Researcher: The target is an arsenate reductase-like glutaredoxin family protein from Cytophagales.

Target sequence: MLSEGEFLFIYNSNQLEDKRARGYAITIDKLKINEIDIHKDHLTPKQIAEIADILDVSIGDLYREGSRSAYEQFTDEELIKVLAQDASKMRTPIVLSKEASFFVGSSFELIKEKLETYEIQEEHANKSER

Starting nanobody, numbered sequentially: QVQLQESGGGLVQAGGSLRLSCAASGRTKNLQNVGWFRQAPGKEREFVAAVEWLGPSTYYADSVKGRFTISRDNAKNTVFLQMNSLKPEDTAVYYCAGSNSEELSDNEEDYSYWGKGTQVTVSS

In silico complex, binder last:
């Protein structure tokens, strides 16, 4: 799913806050940011499992709403199936990368700051290797 | 997985101080925030304070503002909760929690990783 130096921005274009967050993310000229719009292209069960593994969270943590206890009674397979069938239930936006992966918060200016911070760290590491 | 281990709990008289520590280990590169929650006997777990893992921002529950200070030492992968002017109503099990969401949150549902807790008892 991920190549070194690439960022994957997963969002739902049917969600206003996701579109606003995307608007801030795409202003960063020097990062290679690939996008997945889960409204247009539903995630496969394999992709959902990979996202949870990369984020290092449970499948239940990928759900937009509900308490963690609400998901304890279901298997990962059952939870994944629902997310694959209904993109609106998935917590988005998500940033995935080899460096760090995280859920995007409601402060849209923070997503730009976070991505630029990783760009600076990546440039510093590359220079240090020379 | 991220593992969180609390320490520093104990028995203290009202007006006293304690410092809690939360050591993070494992796959911490995705960690965005660390917070403290507490649960008194017979009560719901409640938010205490949170701090950005790699930034300066902090957030406190109103009941602890001015008395508690959250901080971190990234070289040690450790977050601290300095608790001053302790009151009997601060008696609780204190839990360290970690979140992979970039926004500071007082909602326990936003936290994916939890320690086992450390007991703080404030006697009058």
């Amino acid at each position: 799913m991920l190549s070194e130096g690439e960022f994957l921005f997963i969002y739902n274009s049917n969600q206003l806050e996701d579109k606003r967050a995307r608007g801030y993310a795409i202003t960063i000229d020097k990062l290679k940011i690939n996008e997945i719009d889960i409204h247009k292209d539903h995630l496969t069960p394999k992709q959902i499992a990979e996202i949870a593994d990369i984020l290092d969270v449970s499948i239940g943590d990928l759900y937009r709403e509900g308490s963690r206890s609400a998901y304890e009674q279901f298997t990962d397979e059952e939870l994944i199936k629902v997310l694959a069938q209904d993109a609106s239930k998935m917590r988005t936006p998500i940033v995935l990368s080899k460096e760090a992966s995280f859920f995007v918060g409601s402060s849209f200016e923070l997503i730009k700051e976070k991505l630029e911070t990783y760009e600076i760290q990546e440039e510093h590491a590359n220079k240090s290797e020379r | 997985q991220v593992q969180l281990q609390e320490s520093g709990g104990g028995l203290v008289q009202a007006g006293g101080s304690l410092r809690l520590s939360c050591a993070a280990s494992g796959r911490t590169k995705n960690l965005q925030n660390v917070g403290w929650f507490r649960q008194a006997p017979g009560k719901e777990r409640e938010f205490v304070a949170a701090v950005e893992w790699l930034g300066p921002s902090t957030y406190y529950a109103d009941s602890v503002k001015g008395r508690f200070t959250i901080s971190r030492d990234n070289a040690k992968n450790t977050v601290f909760l300095q608790m001053n002017s302790l009151k009997p109503e601060d008696t609780a099990v204190y839990y360290c929690a970690g979140s992979n969401s970039e926004e500071l949150s007082d909602n326990e549902e936003d936290y994916s990783y939890w320690g086992k807790g450390t007991q703080v008892t404030v006697s009058s």

Modeller: All structures and binding effects here are inferred by computation, not observed.

Researcher: Binder Tyr111 hydrogen-bonds through its backbone to target Arg68, and binder Tyr113 to the backbone of target Asp56. If Y111F+Y113L were the only difference, would predicted binding remain the same?

Modeller: No, it would fall sharply, with no reliable pose. Both hydroxyls go, and Tyr113's bond may matter, but the mutations can't be separated.

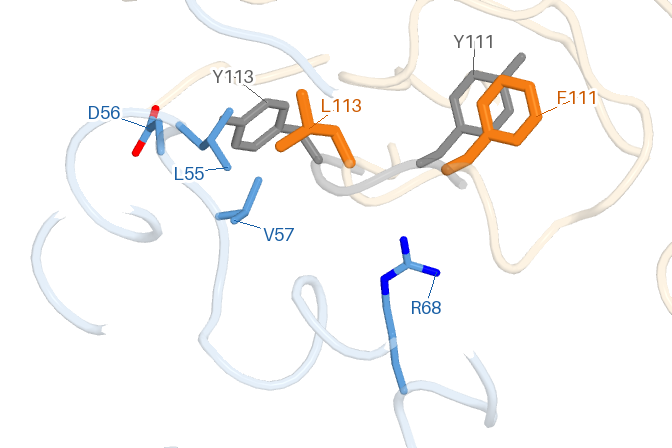
Y111F+Y113L near target Asp56 and Arg68, with old side chains gray, new ones orange and target residues blue. Each close-up shows one of several predicted models, with close polar atoms joined by dashes; the description keeps to bonds found in a majority of the models.

Researcher: Label K29F+Y113V as a predicted gain, loss or neutral. Besides Tyr113, it replaces CDR1's Lys29, which bonds to target Lys98's backbone and rests against Glu99.

Modeller: A large loss, again without a trustworthy pose. Neither new side chain can hydrogen-bond, which may explain it.

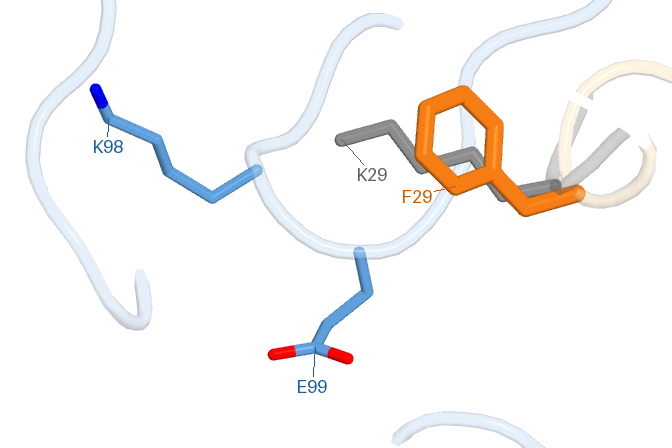
K29F near target Lys98 and Glu99, with the variant laid onto the earlier design's pose.

Researcher: Is K29R alone, at that same contact, expected to improve binding?

Modeller: No, it makes it much worse, and the binder can't be placed confidently. The charge is preserved, and the cause is unclear.

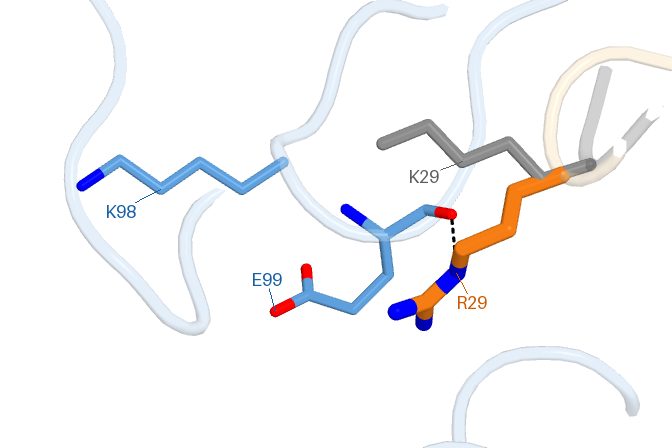
K29R beside target Lys98 and Glu99.

Researcher: CDR3's Ser101 hydrogen-bonds to target Arg91. With S101V, would predicted binding stay the same?

Modeller: No, it would increase, making this variant the current lead. Valine lies against target Phe103, and that nonpolar contact seems worth more than serine's bond. Elsewhere, binder Glu109 reaches target Gly66, while binder Gln1 loses a bond to Asp56.

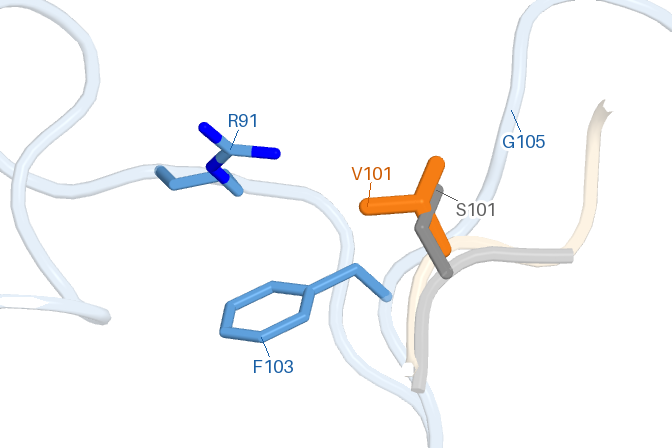
S101V with target Arg91, Phe103 and Gly105.

Researcher: How would you label K29R+E102I? Lys29 still bonds to target Lys98. Binder Glu102 touches target Phe102, Val104 and Gly105, and bonds to the backbones of Phe103 and Gly105.

Modeller: A predicted gain, and both mutations carry forward. Ile102 keeps the backbone pairing with Phe103 and nestles among target Phe102, Val104, Leu110, Ile111 and Lys114, a largely greasy patch that plausibly prefers it to a carboxylate. Arg29 only grazes the target, while binder Glu52 gains a salt bridge to Lys114. K29R's earlier loss points toward isoleucine as the helpful mutation, but that was on a different background.

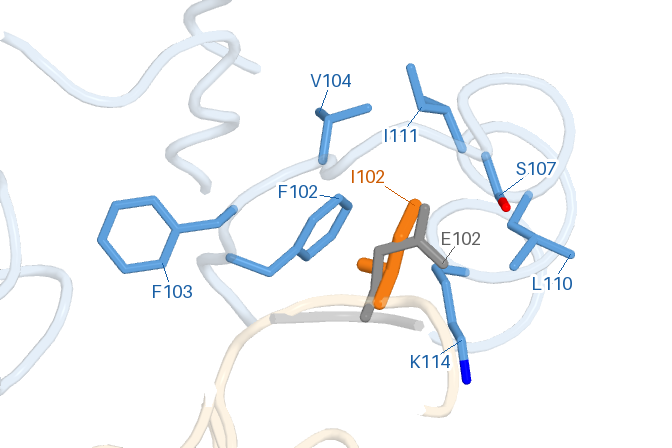
E102I among target Phe102, Val104, Leu110, Ile111 and Lys114.

Researcher: Does L54R+S112H improve modelled binding? CDR2's Leu54 touches target Thr117, and CDR3's Ser112 bonds to target Asp61 and Arg68.

Modeller: Yes, and it becomes the current lead. His112 keeps the backbone bond to Arg68 and sets its ring against target Val57, Asp61 and Phe103. Arg54 merely brushes Thr117 and Gln121. The ring's added packing is a plausible reason, though neither mutation is isolated.

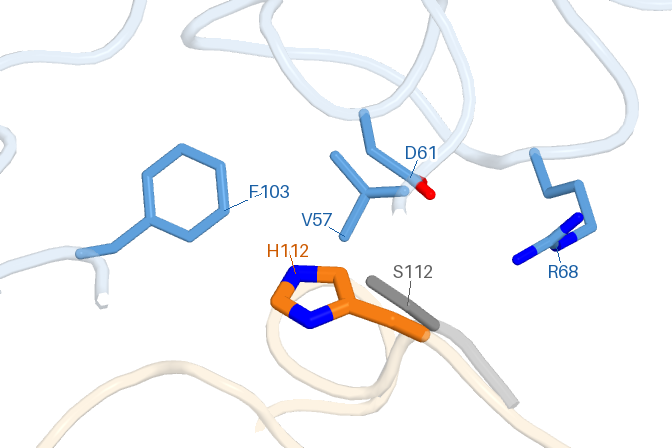
S112H with target Val57, Asp61, Arg68 and Phe103.

Researcher: Binder Val101 sits against target Phe103. Would V101N leave predicted binding unchanged?

Modeller: No, it would decrease, so valine stays. Asparagine still touches Phe103, but a polar amide probably suits that ring less well. Its neighbours shift too: Ile102 loses target Ile111, and Glu103 loses some contact with the target's Gly105–Ser107 loop.

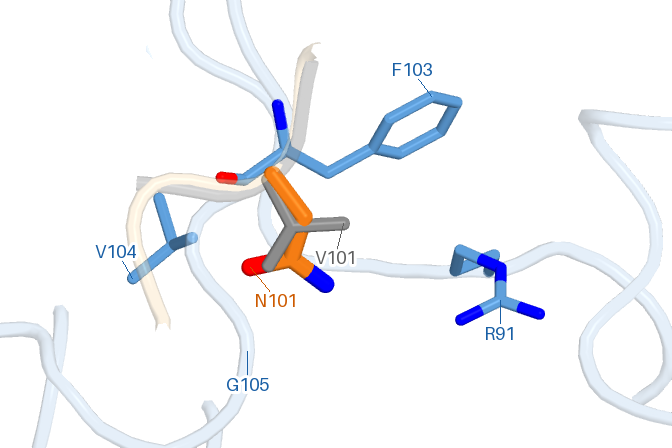
V101N with target Arg91, Phe103, Val104 and Gly105.

Researcher: Gain, loss or neutral for R29S+Y113H? In the current lead, Arg29 and Tyr113 bond to the backbones of target Lys98 and Asp56, respectively.

Modeller: A predicted loss. Both replacements make only glancing contact, probably being too short to keep those bonds. Binder Arg27 gains bonds to the backbones of target Asp53 and Ile54, without making up the difference.

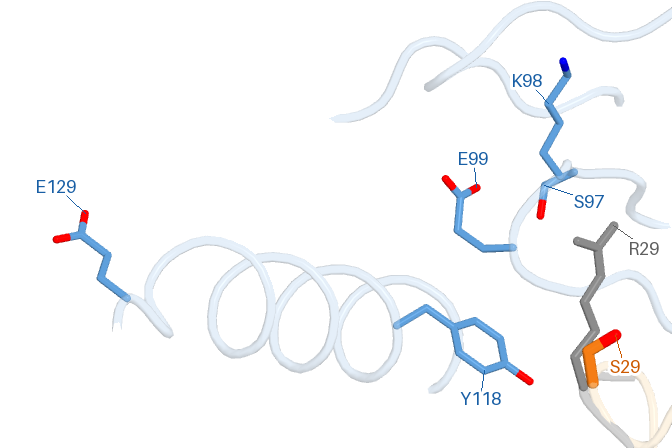
R29S near target Lys98, Glu99 and Tyr118.

Researcher: Is N30Y+E52D expected to stick better? Binder Asn30 bonds to the backbones of target Ile54, Leu55 and Ser101. Binder Glu52 pairs with target Lys114 but lies near the like-charged Glu113.

Modeller: No, much worse. Asp52 retains the salt bridge, while Tyr30 leans on Leu55 and Asp56 without asparagine's bonds. A small amide can both donate and accept hydrogen bonds in a tight space, so losing it is the likelier cause.

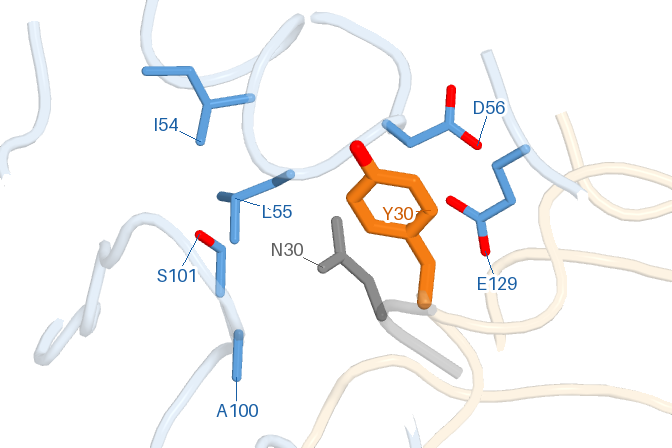
N30Y near target Ile54, Leu55, Asp56 and Ser101.

Researcher: Binder Arg27 skims target Asp53 and Asp56. CDR3's Asn100 bonds to target Leu55's backbone and pairs backbone to backbone with Phe103. Would predicted binding hold with R27K+N100E?

Modeller: No, it would drop steeply. Lys27 contacts Asp56, and Glu100 keeps the Phe103 pairing, but the Leu55 bond disappears. Glutamate can't donate to a backbone carbonyl, which may be the problem.

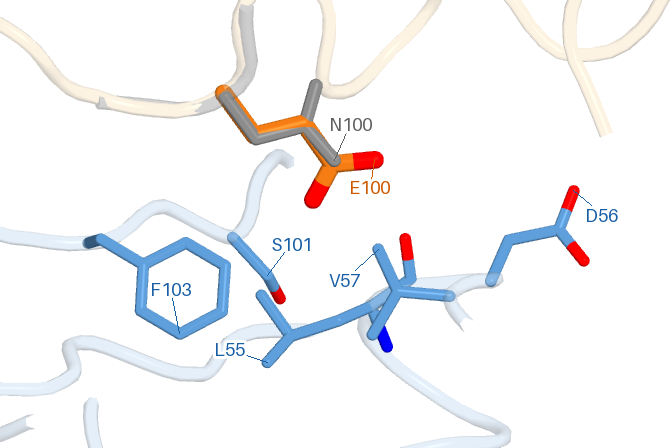
N100E near target Leu55, Asp56 and Phe103.

Researcher: What label does N100S+Y113V get? It replaces the binder's links to target Leu55 and Asp56.

Modeller: A large predicted loss. Ser100 still pairs with Phe103 but misses Leu55, and Val113 only brushes Arg68. Both variants at position 100 suggest that backbone pairing is insufficient, although each carries a second mutation.

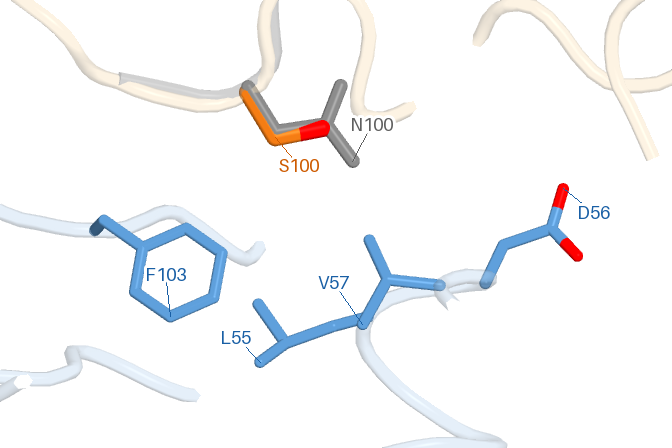
N100S near target Leu55, Asp56 and Phe103.

Researcher: Does R54K+E103S help computed binding? Binder Arg54 is marginal, whereas Glu103 lies along target Gly105, Ser106 and Ser107, hydrogen-bonding to both serines.

Modeller: No, it makes it worse. Lys54 touches target Gln121, and Ser103 bonds only to Ser106's backbone while touching Ser107. Glutamate's longer reach and two oxygens probably fit this loop's hydrogen-bond donors better.

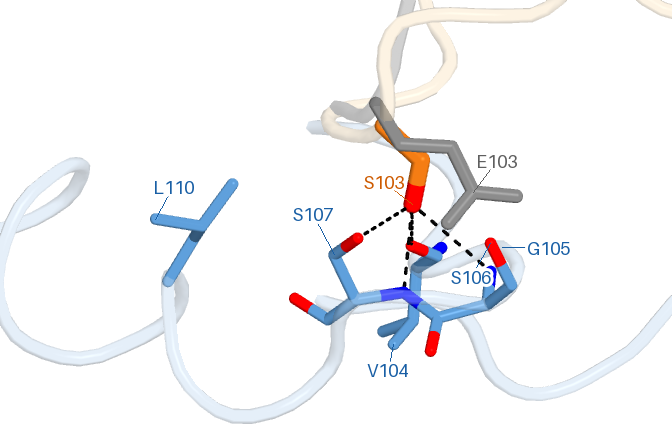
E103S beside target Gly105, Ser106 and Ser107.

Researcher: Binder Val101 and Ile102 cover target Phe103 and the greasy patch. Would V101Y+I102T leave modelled binding the same?

Modeller: No, it would decrease. Tyr101 spreads over target Phe103, Val104 and Gly105. Thr102 gains a bond to Gly105's backbone but loses Val104, Ile111 and Lys114. Poorer filling of the patch may be responsible, or tyrosine's bulk may disturb the loop.

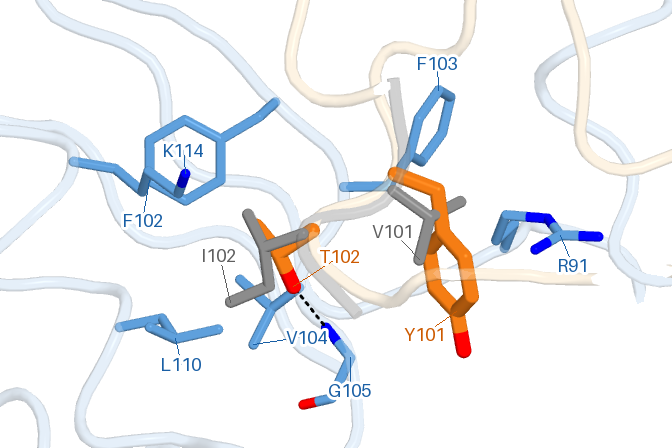
V101Y+I102T with target Phe102, Phe103, Val104 and Leu110.

Researcher: How about a label for R54H+E109W? Binder Arg54 grazes target Thr117 and Gln121, and Glu109 grazes Gly66, Ser67 and Arg91.

Modeller: Neutral in the prediction, so the current lead stands. His54 hardly meets Gln121. Trp109 lies across target Gly60, Glu65 through Arg68 and Tyr71, and bonds to Tyr63's backbone. The contacts don't explain why this brings no gain.

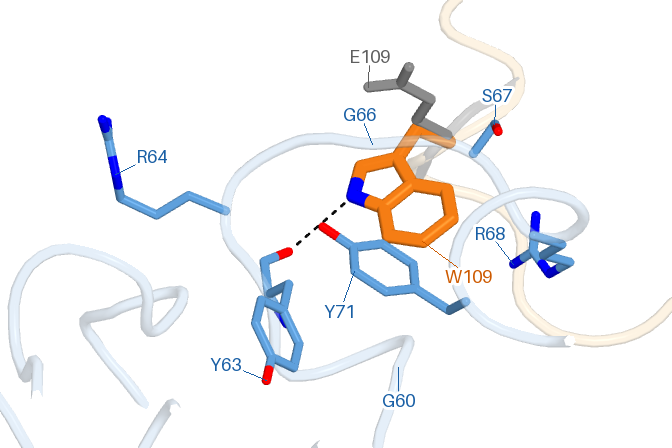
E109W near target Gly60, Tyr63, Ser67, Arg68 and Tyr71.

Researcher: CDR3's Asp110 forms a salt bridge with target Arg91. Is D110P predicted to bind better?

Modeller: No, far worse. Proline makes no lasting target contact. Losing the charge pair is the likely cause, though its rigid backbone could also distort CDR3.

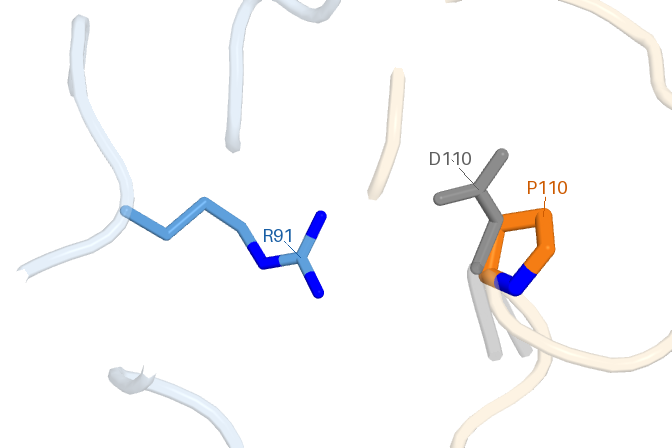
D110P beside target Arg91.

Researcher: Which design is best overall?

Modeller: The one carrying K29R+L54R+S101V+E102I+S112H. It is predicted to bind far better than the start, with a confidently modelled interface.

Its sequence: QVQLQESGGGLVQAGGSLRLSCAASGRTRNLQNVGWFRQAPGKEREFVAAVEWRGPSTYYADSVKGRFTISRDNAKNTVFLQMNSLKPEDTAVYYCAGSNVIELSDNEEDYHYWGKGTQVTVSS

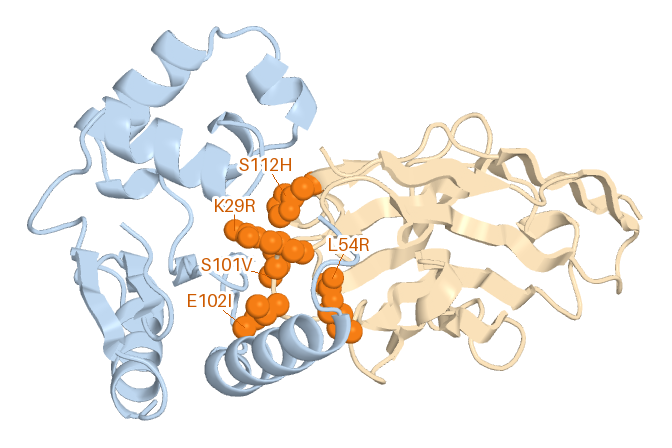
The final complex, with the target pale blue, the binder pale orange and side chains differing from the start as orange spheres.

Researcher: What does this target want from a binder?

Modeller: The predictions favor a CDR3 that pairs with target Phe103's backbone and covers the surrounding nonpolar surface: valine at binder position 101, isoleucine at 102 and a histidine ring at 112. Around that core they favor Asn30 and Asn100 for bonding to the target backbone near Leu55, Tyr113 reaching Asp56, Glu103 on the serine loop and Asp110 opposite Arg91. An acid at 52 pairs with target Lys114, while binder positions 54 and 109 appear more tolerant.

They disfavor polar side chains at 101 and 102, replacing either asparagine or Tyr113, shortening Glu103, and proline at 110. Much of that rests on paired mutations, and position 29 shows that an outcome can depend on the rest of the design.